# Nanobody mutations at the surface of an IS200/IS605 family transposase

Target, an IS200/IS605 family transposase from an Omnitrophica bacterium: MVGRNYHQIFNHFVWRTKESEPLLSDEIRERVHQAIWEKCKELGCPPIAIGSIEDHIHLLVEMKPSISPAELIKSVKGSSSHYISQDLITDRPFHWQSSYGVFSISKRIVPKTRDYVLNQRQHHSEGPVFQELERTE

Starting binder, a nanobody (VHH): EVKLVESGGGLVQPGGSLRLSCAASGSILRFYFVGWYRQTPGKQRDLVADIMFFGLIDYGDSVKGRFTISRDNTKNTVYLQMNSLKPEDTAVYYCYGEDRDGDEYWGQGTQVTVSS

The site combined target strands carrying His12, His58 and Phe103, a loop with Ile105 and Ser106, and a helical stretch presenting Arg108, Ile109, Lys112, Thr113 and Tyr116. It placed aromatic and aliphatic surface beside positive charges, and all three CDRs of the starting binder touched it.

The structures and every effect on binding described here were computed, not measured in an experiment. Residues are numbered sequentially along each chain, without an antibody numbering scheme. Each design was made from the best one so far, called the parent, and compared with it.

## CDR1 and CDR2 against the strands and helix

Y32R with F54H was predicted to reduce affinity for the target greatly. In the parent, Tyr32 hydrogen-bonded to target His12 and lay against target Phe103, Ile105, Ile109 and Thr113, while binder Phe54 covered the neighbouring strands. The design could not be placed reliably, but charged or polar replacements plausibly suited this largely hydrophobic patch poorly.

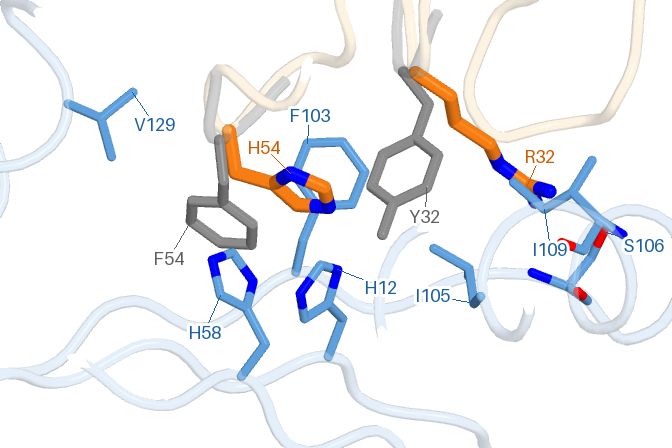
Y32R and F54H overlaid on the parent's pose near target His12, His58 and Phe103, with old side chains gray, new ones orange and target residues blue. Here and below, any dashes link polar atoms that lie close in one sampled model; the text goes by what most predictions agree on, which may be fewer bonds.

Predicted binding after G55W and D99E was reduced. Binder Gly55 had made a backbone hydrogen bond to target Ser125, whereas binder Asp99 only grazed target Ile109. A bulky tryptophan may have strained CDR2 where glycine had allowed flexibility, though the new pose was too uncertain to tell.

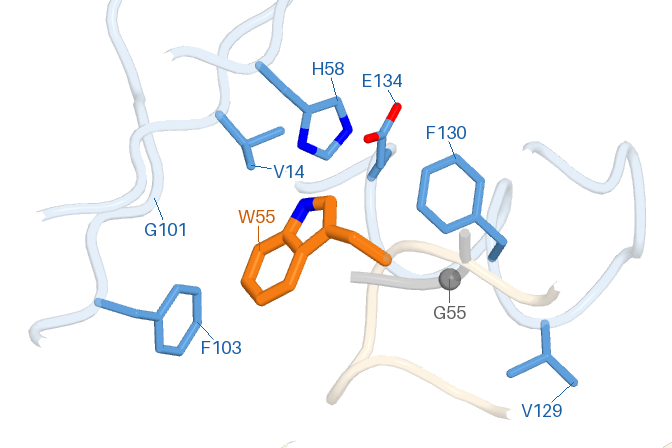
G55W with target Val14, His58, Phe103 and Val129.

F33A with I57T produced looser modelled binding than the parent. Binder Phe33 had rested on target Lys112 and Tyr116, and binder Ile57 had paired its backbone with target His123 while touching target Ser125. Both mutations removed hydrophobic bulk, but no dependable pose showed which contacts survived.

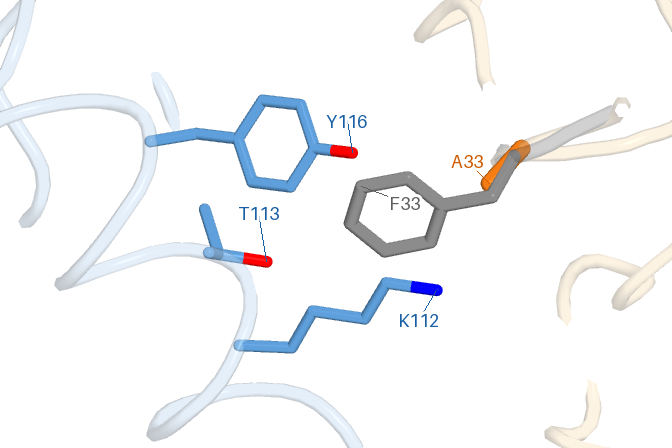
F33A overlaid on the parent's pose beside target Lys112, Thr113 and Tyr116.

Swapping in F33K and F53H was expected to leave a weaker binder. The first put a positive charge where the parent touched target Lys112, and the second made the ring against target Phe103 more polar. Charge repulsion and poorer packing were both possible, although the binding geometry remained unresolved.

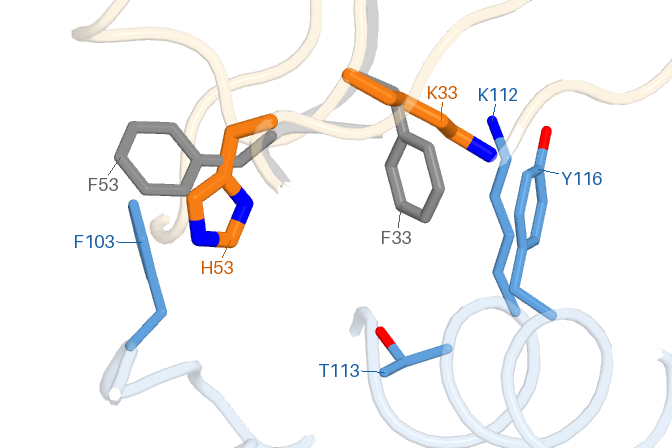
F33K and F53H overlaid on the parent's pose with target Phe103, Lys112 and Tyr116.

Adding Y32T, F33Y and F53A made predicted binding weaker. Binder positions 32 and 53 both lost rings that had met target Phe103, while position 33 gained a hydroxyl. The model gave no trustworthy placement, so reduced coverage of that target ring was only an inference.

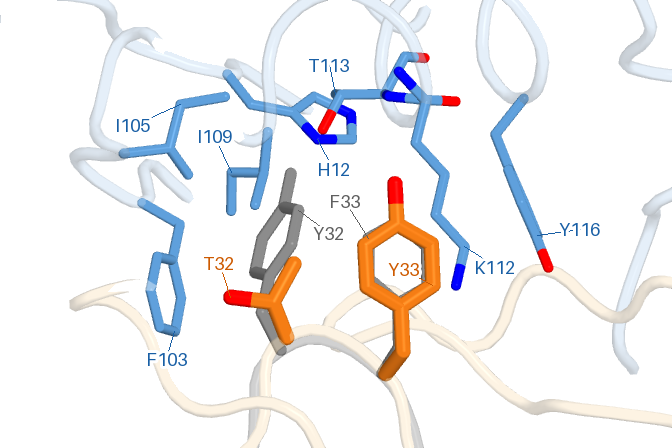
Y32T and F33Y overlaid on the parent's pose with target His12, Phe103 and Tyr116.

F33E with D50L was predicted to lower affinity. Binder Asp50 had formed a salt bridge with target Lys112 and a hydrogen bond to target Tyr116, neither of which a leucine side chain could supply. An acid at binder position 33 apparently did not compensate, though its contacts could not be established. The starting sequence remained the parent.

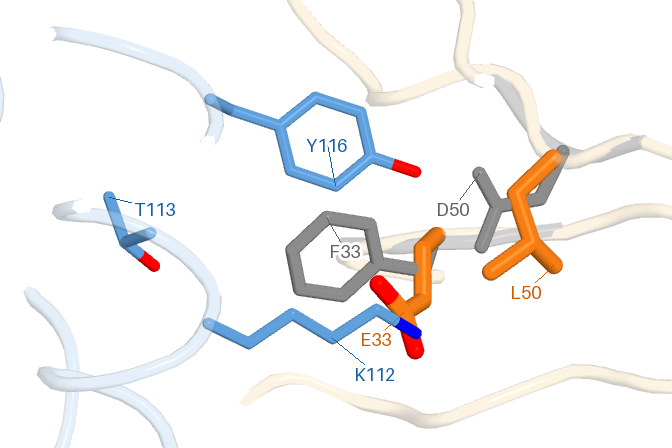
F33E and D50L overlaid on the parent's pose near target Lys112, Thr113 and Tyr116.

## CDR3 and the target segment from Phe103 to Arg108

After R100K and G102A, computed binding was much improved, and this design became the parent. Previously, the backbones of binder Arg100 and Gly102 had hydrogen-bonded to target Ser106 and Arg108, respectively. Now the pose shifted, and Lys100 and Ala102 both bonded backbone to backbone with target Ser104. Lys100 kept the contact with target Phe103, and Ala102 settled against target Ile105 and Ser106.

Elsewhere in the binder, Tyr32 exchanged packing against target Thr113 for a hydrogen bond to it, Phe33 moved from target Lys112 and Tyr116 to Ile109, and Phe54 reached target His58. The gain may have come from the backbone pairing or the wider rearrangement, and neither mutation could be credited alone.

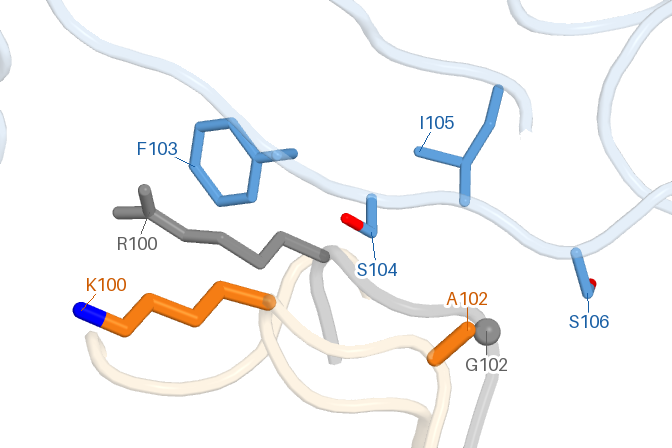
R100K and G102A along target Phe103 to Ser106, with the old binder overlaid on the new pose.

## The CDRs around target Ser106, Lys112 and Tyr116

D50W, L56I and D99L together produced far looser predicted binding. Binder Trp50 found no stable target contact to replace the salt bridge with target Lys112. Binder Ile56 stayed on target Tyr116 and added His123, while binder Leu99, like the aspartate before it, hardly reached target Ser104. Binder Ala102 also lost contact with target Ser106. The missing charge pair seemed the likeliest cost.

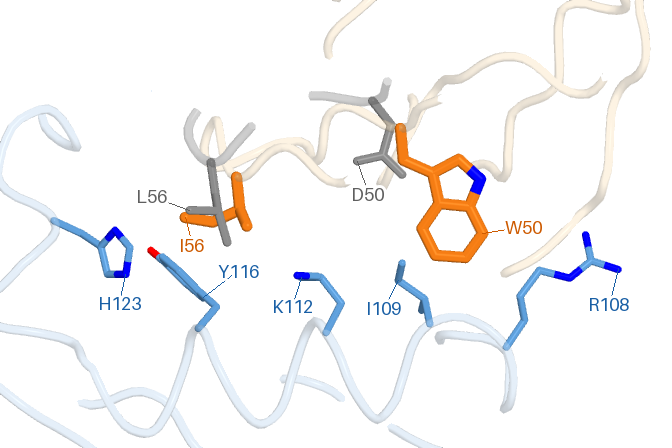
D50W and L56I with target Lys112, Tyr116 and His123.

Swapping in F33V and L56P was expected to give a stronger binder, and both were carried forward. Binder Val33 kept the contact with target Ile109 using a smaller side chain. Binder Pro56 touched target Tyr116 and His123, and its ring may have steadied CDR2. The previous design had also gained target His123 and lost the packing of binder Ala102 on target Ser106, as this one did, so those contacts did not explain the improvement.

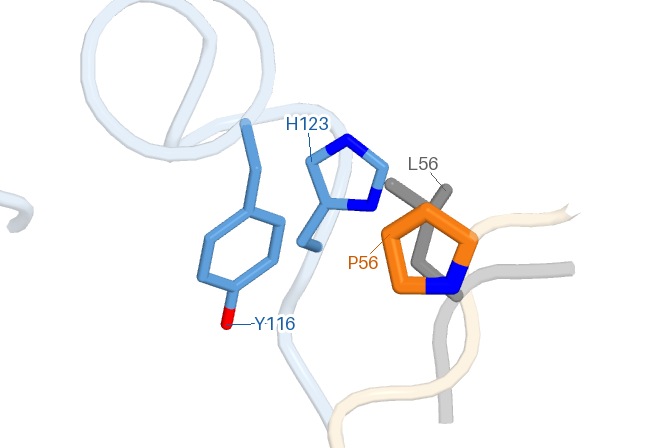
L56P beside target Tyr116 and His123.

Adding E98Q and A102G weakened modelled binding. Binder Gln98 retained the hydrogen bonds to target Ser106 but no longer packed against it. Binder Gly102 kept its backbone bond to target Ser104 but, lacking the methyl group, lost target Ile105. A hydrogen bond from binder framework Tyr37 to target Arg108 also disappeared. These small losses, perhaps with the removal of a negative charge, may have added up.

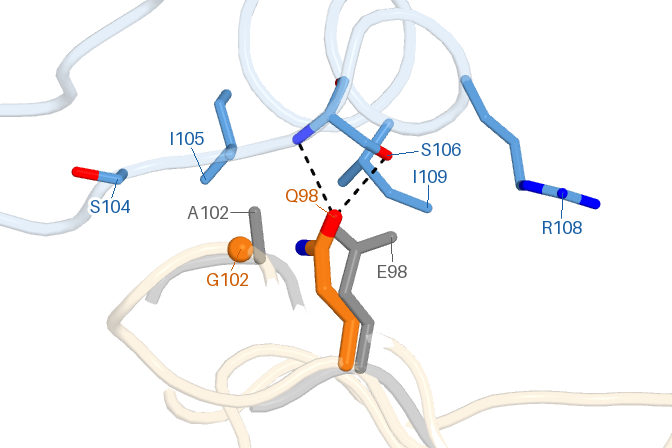
E98Q and A102G with target Ser104, Ile105, Ser106 and Arg108.

## The Phe103 patch and its polar border

V33F with F53K was predicted to reduce affinity sharply. The parent's Val33 touched target Ile109, and its Phe53 lay against target Phe103 and Val129. No reliable pose emerged. Since earlier parents had accommodated Phe33, a lysine on that hydrophobic surface was the more likely problem, though its effect was not isolated.

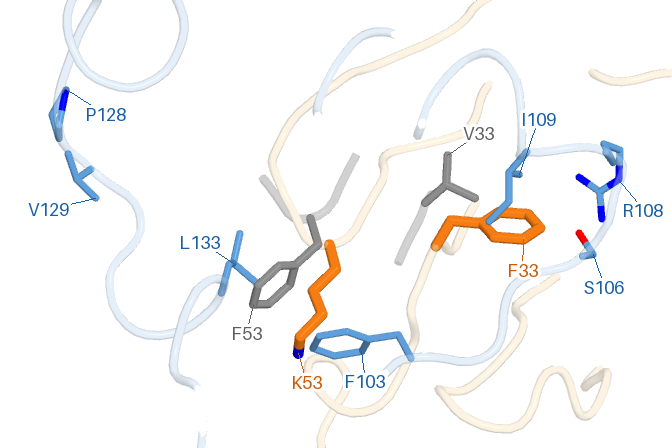
V33F and F53K with target Phe103, Ile109 and Val129.

Predicted binding after D58Y and E98L was greatly reduced. In the parent, Asp58 formed a salt bridge with target Lys112, and Glu98 hydrogen-bonded to target Ser106. Removing both acids probably spoiled the match to this positively charged part of the target, but the new contacts were uncertain.

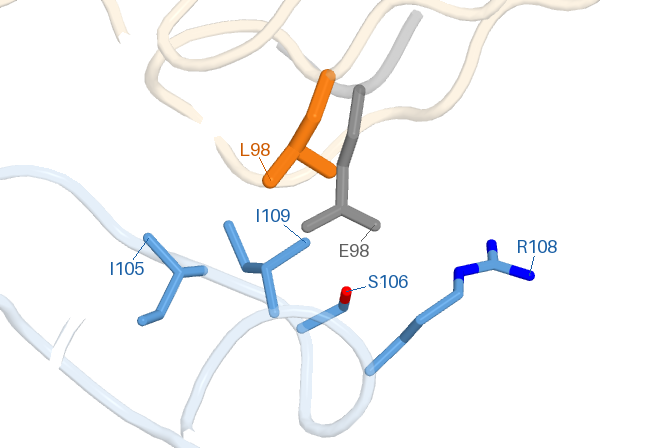
E98L near target Ile105, Ser106, Arg108 and Ile109.

Y32F with F54L produced much looser computed binding, with no well-defined pose. Phenylalanine lacked the hydroxyl of binder Tyr32, which had hydrogen-bonded to target His12 and Thr113. Leucine lacked the broad ring of binder Phe54, which had contacted target His12, His58, Phe103, Tyr116 and Val129. Hydrophobicity alone appeared insufficient at one or both positions.

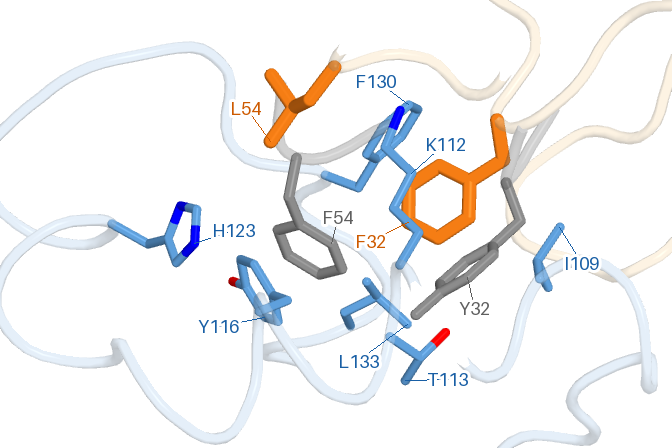
Y32F and F54L with target Ile109, Thr113, Tyr116 and Leu133.

Swapping in V34I, M52L and F53I left a stronger predicted binder, which became the parent. Binder Leu52 lay against target Lys112 as methionine had, and binder Ile53 kept target Phe103 and Val129. Binder position 34 made no persistent target contact before or after. The branched side chains may have fitted more snugly, but their unchanged partners offered no clear explanation.

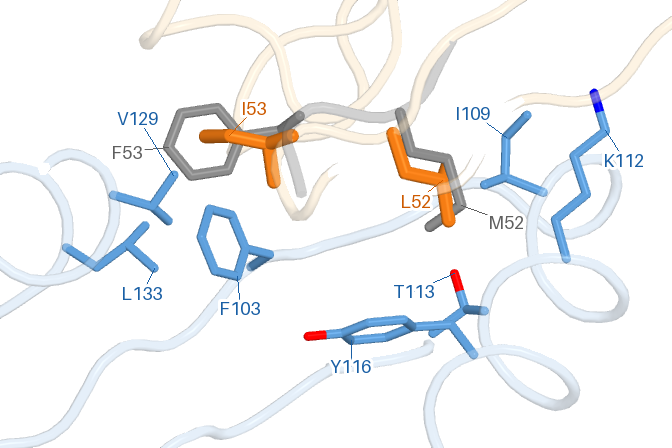
M52L and F53I with target Phe103, Lys112 and Val129.

## The charged helix and its neighbours

Adding D50G, Y96R and D101S was expected to make binding far weaker. The binder lost the Asp50 carboxylate that paired with target Lys112. It also gained a positive charge in place of Tyr96, which had leaned on and hydrogen-bonded to target Arg108. Binder Asp101 had only brushed target Ser104. All three mutations made the binder more positive, plausibly a poor match for this helix, although the design could not be positioned with confidence.

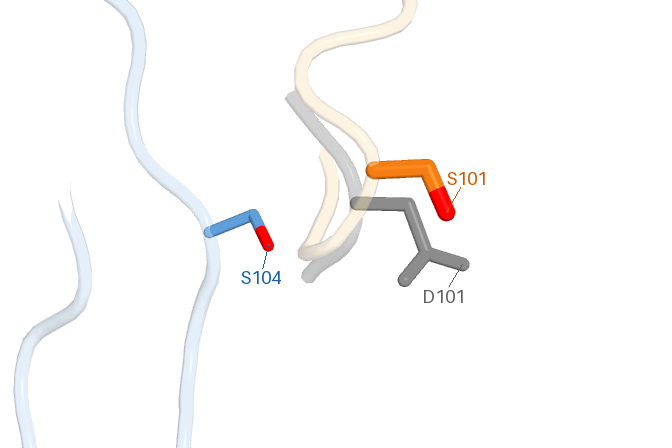
D101S overlaid on the parent's pose beside target Ser104.

Y32V with D58Y was predicted to cause a large drop in affinity. Binder Val32 touched only target Phe103, giving up the hydrogen bonds to target His12 and Thr113 and the packing against His12, Ile105 and Ile109. Binder Tyr58 still lay against target Lys112, but traded the salt bridge for hydrogen bonds to that residue's backbone and to target Asp115. Binder Ala102 also lost its backbone bond to target Ser104. The new bonds apparently could not offset these losses.

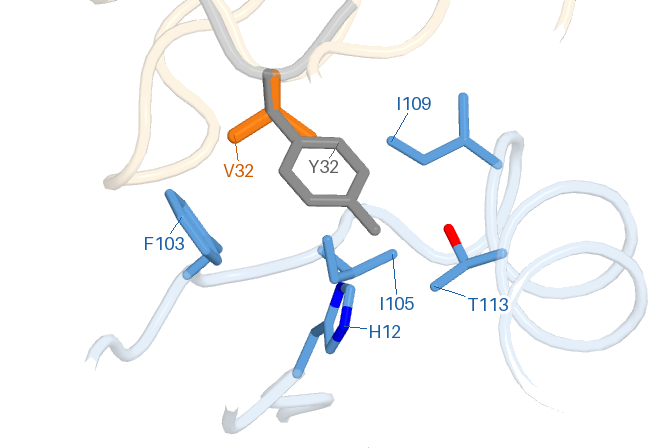
Y32V with target His12, Phe103, Ile105, Ile109 and Thr113.

After I53P, P56L and A102G, modelled binding was much reduced. In the parent, Ile53 contacted target Phe103 and Val129, Pro56 met target Tyr116 and His124, and Ala102 touched target Ile105. Relocating the proline may have distorted CDR2 while glycine loosened CDR3, but there was no dependable structure to confirm either idea.

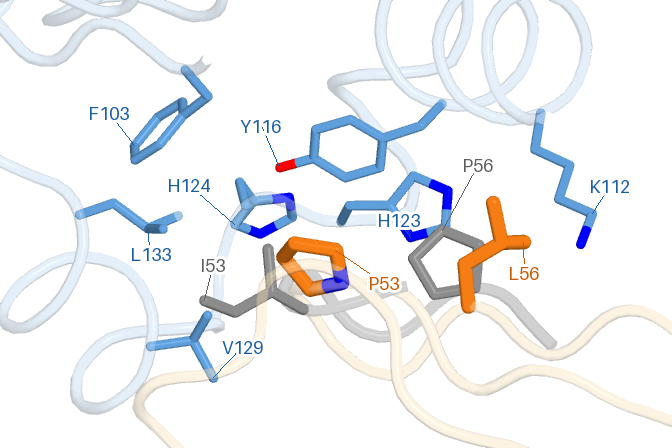
I53P and P56L with target Phe103, Tyr116, His124 and Val129.

Y32V with E98K produced far looser predicted binding. Besides removing the binder's Tyr32 ring and hydroxyl, it reversed the charge of binder Glu98, which in this parent hydrogen-bonded to target Ser106 and formed a salt bridge with target Arg108. The pose was uncertain, but lost packing and charge repulsion were both plausible causes.

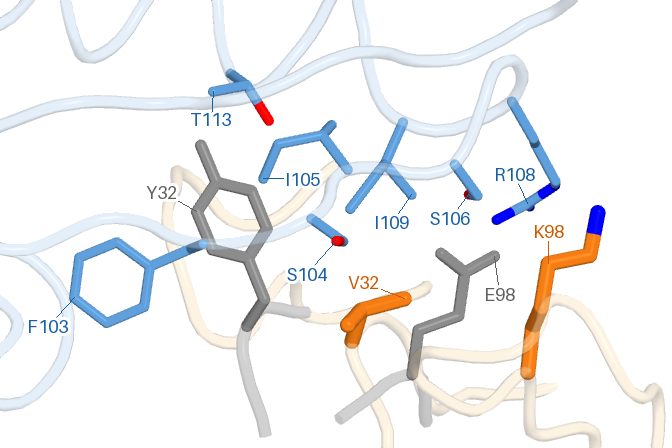
Y32V and E98K with target Phe103, Ser106, Arg108 and Thr113.

## The whole interface

The best design carried F33V, V34I, M52L, F53I, L56P, R100K and G102A. It was predicted to bind far better than the starting nanobody, and its interface was modelled with confidence.

Its sequence: EVKLVESGGGLVQPGGSLRLSCAASGSILRFYVIGWYRQTPGKQRDLVADILIFGPIDYGDSVKGRFTISRDNTKNTVYLQMNSLKPEDTAVYYCYGEDKDADEYWGQGTQVTVSS

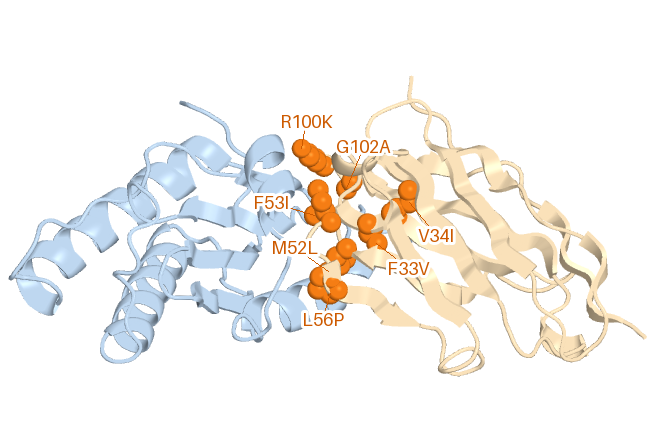
The final complex, with the target pale blue, the binder pale orange and side chains that differ from the start as orange spheres.

The predictions favored an aromatic core of binder Tyr32 and Phe54 over target His12 and Phe103, with the tyrosine also hydrogen-bonding to target His12 and Thr113. Around it they favored aliphatic side chains at binder positions 33, 52 and 53, and proline at 56 against target Tyr116. In CDR3, they favored Lys100 and Ala102 pairing through their backbones with target Ser104, with the alanine against target Ile105.

Along the helix, the preferred binder offered Asp50 and Asp58 to target Lys112, and Glu98, Tyr96 and Tyr37 to target Arg108. Because mutations always came in groups, the preference at any single position remained an inference. Overall, the predictions argued against replacing the binder's Tyr32 or Phe54, putting a polar residue, alanine or proline at 53, returning to glycine at 102, or removing or reversing the negative charges that faced the helix.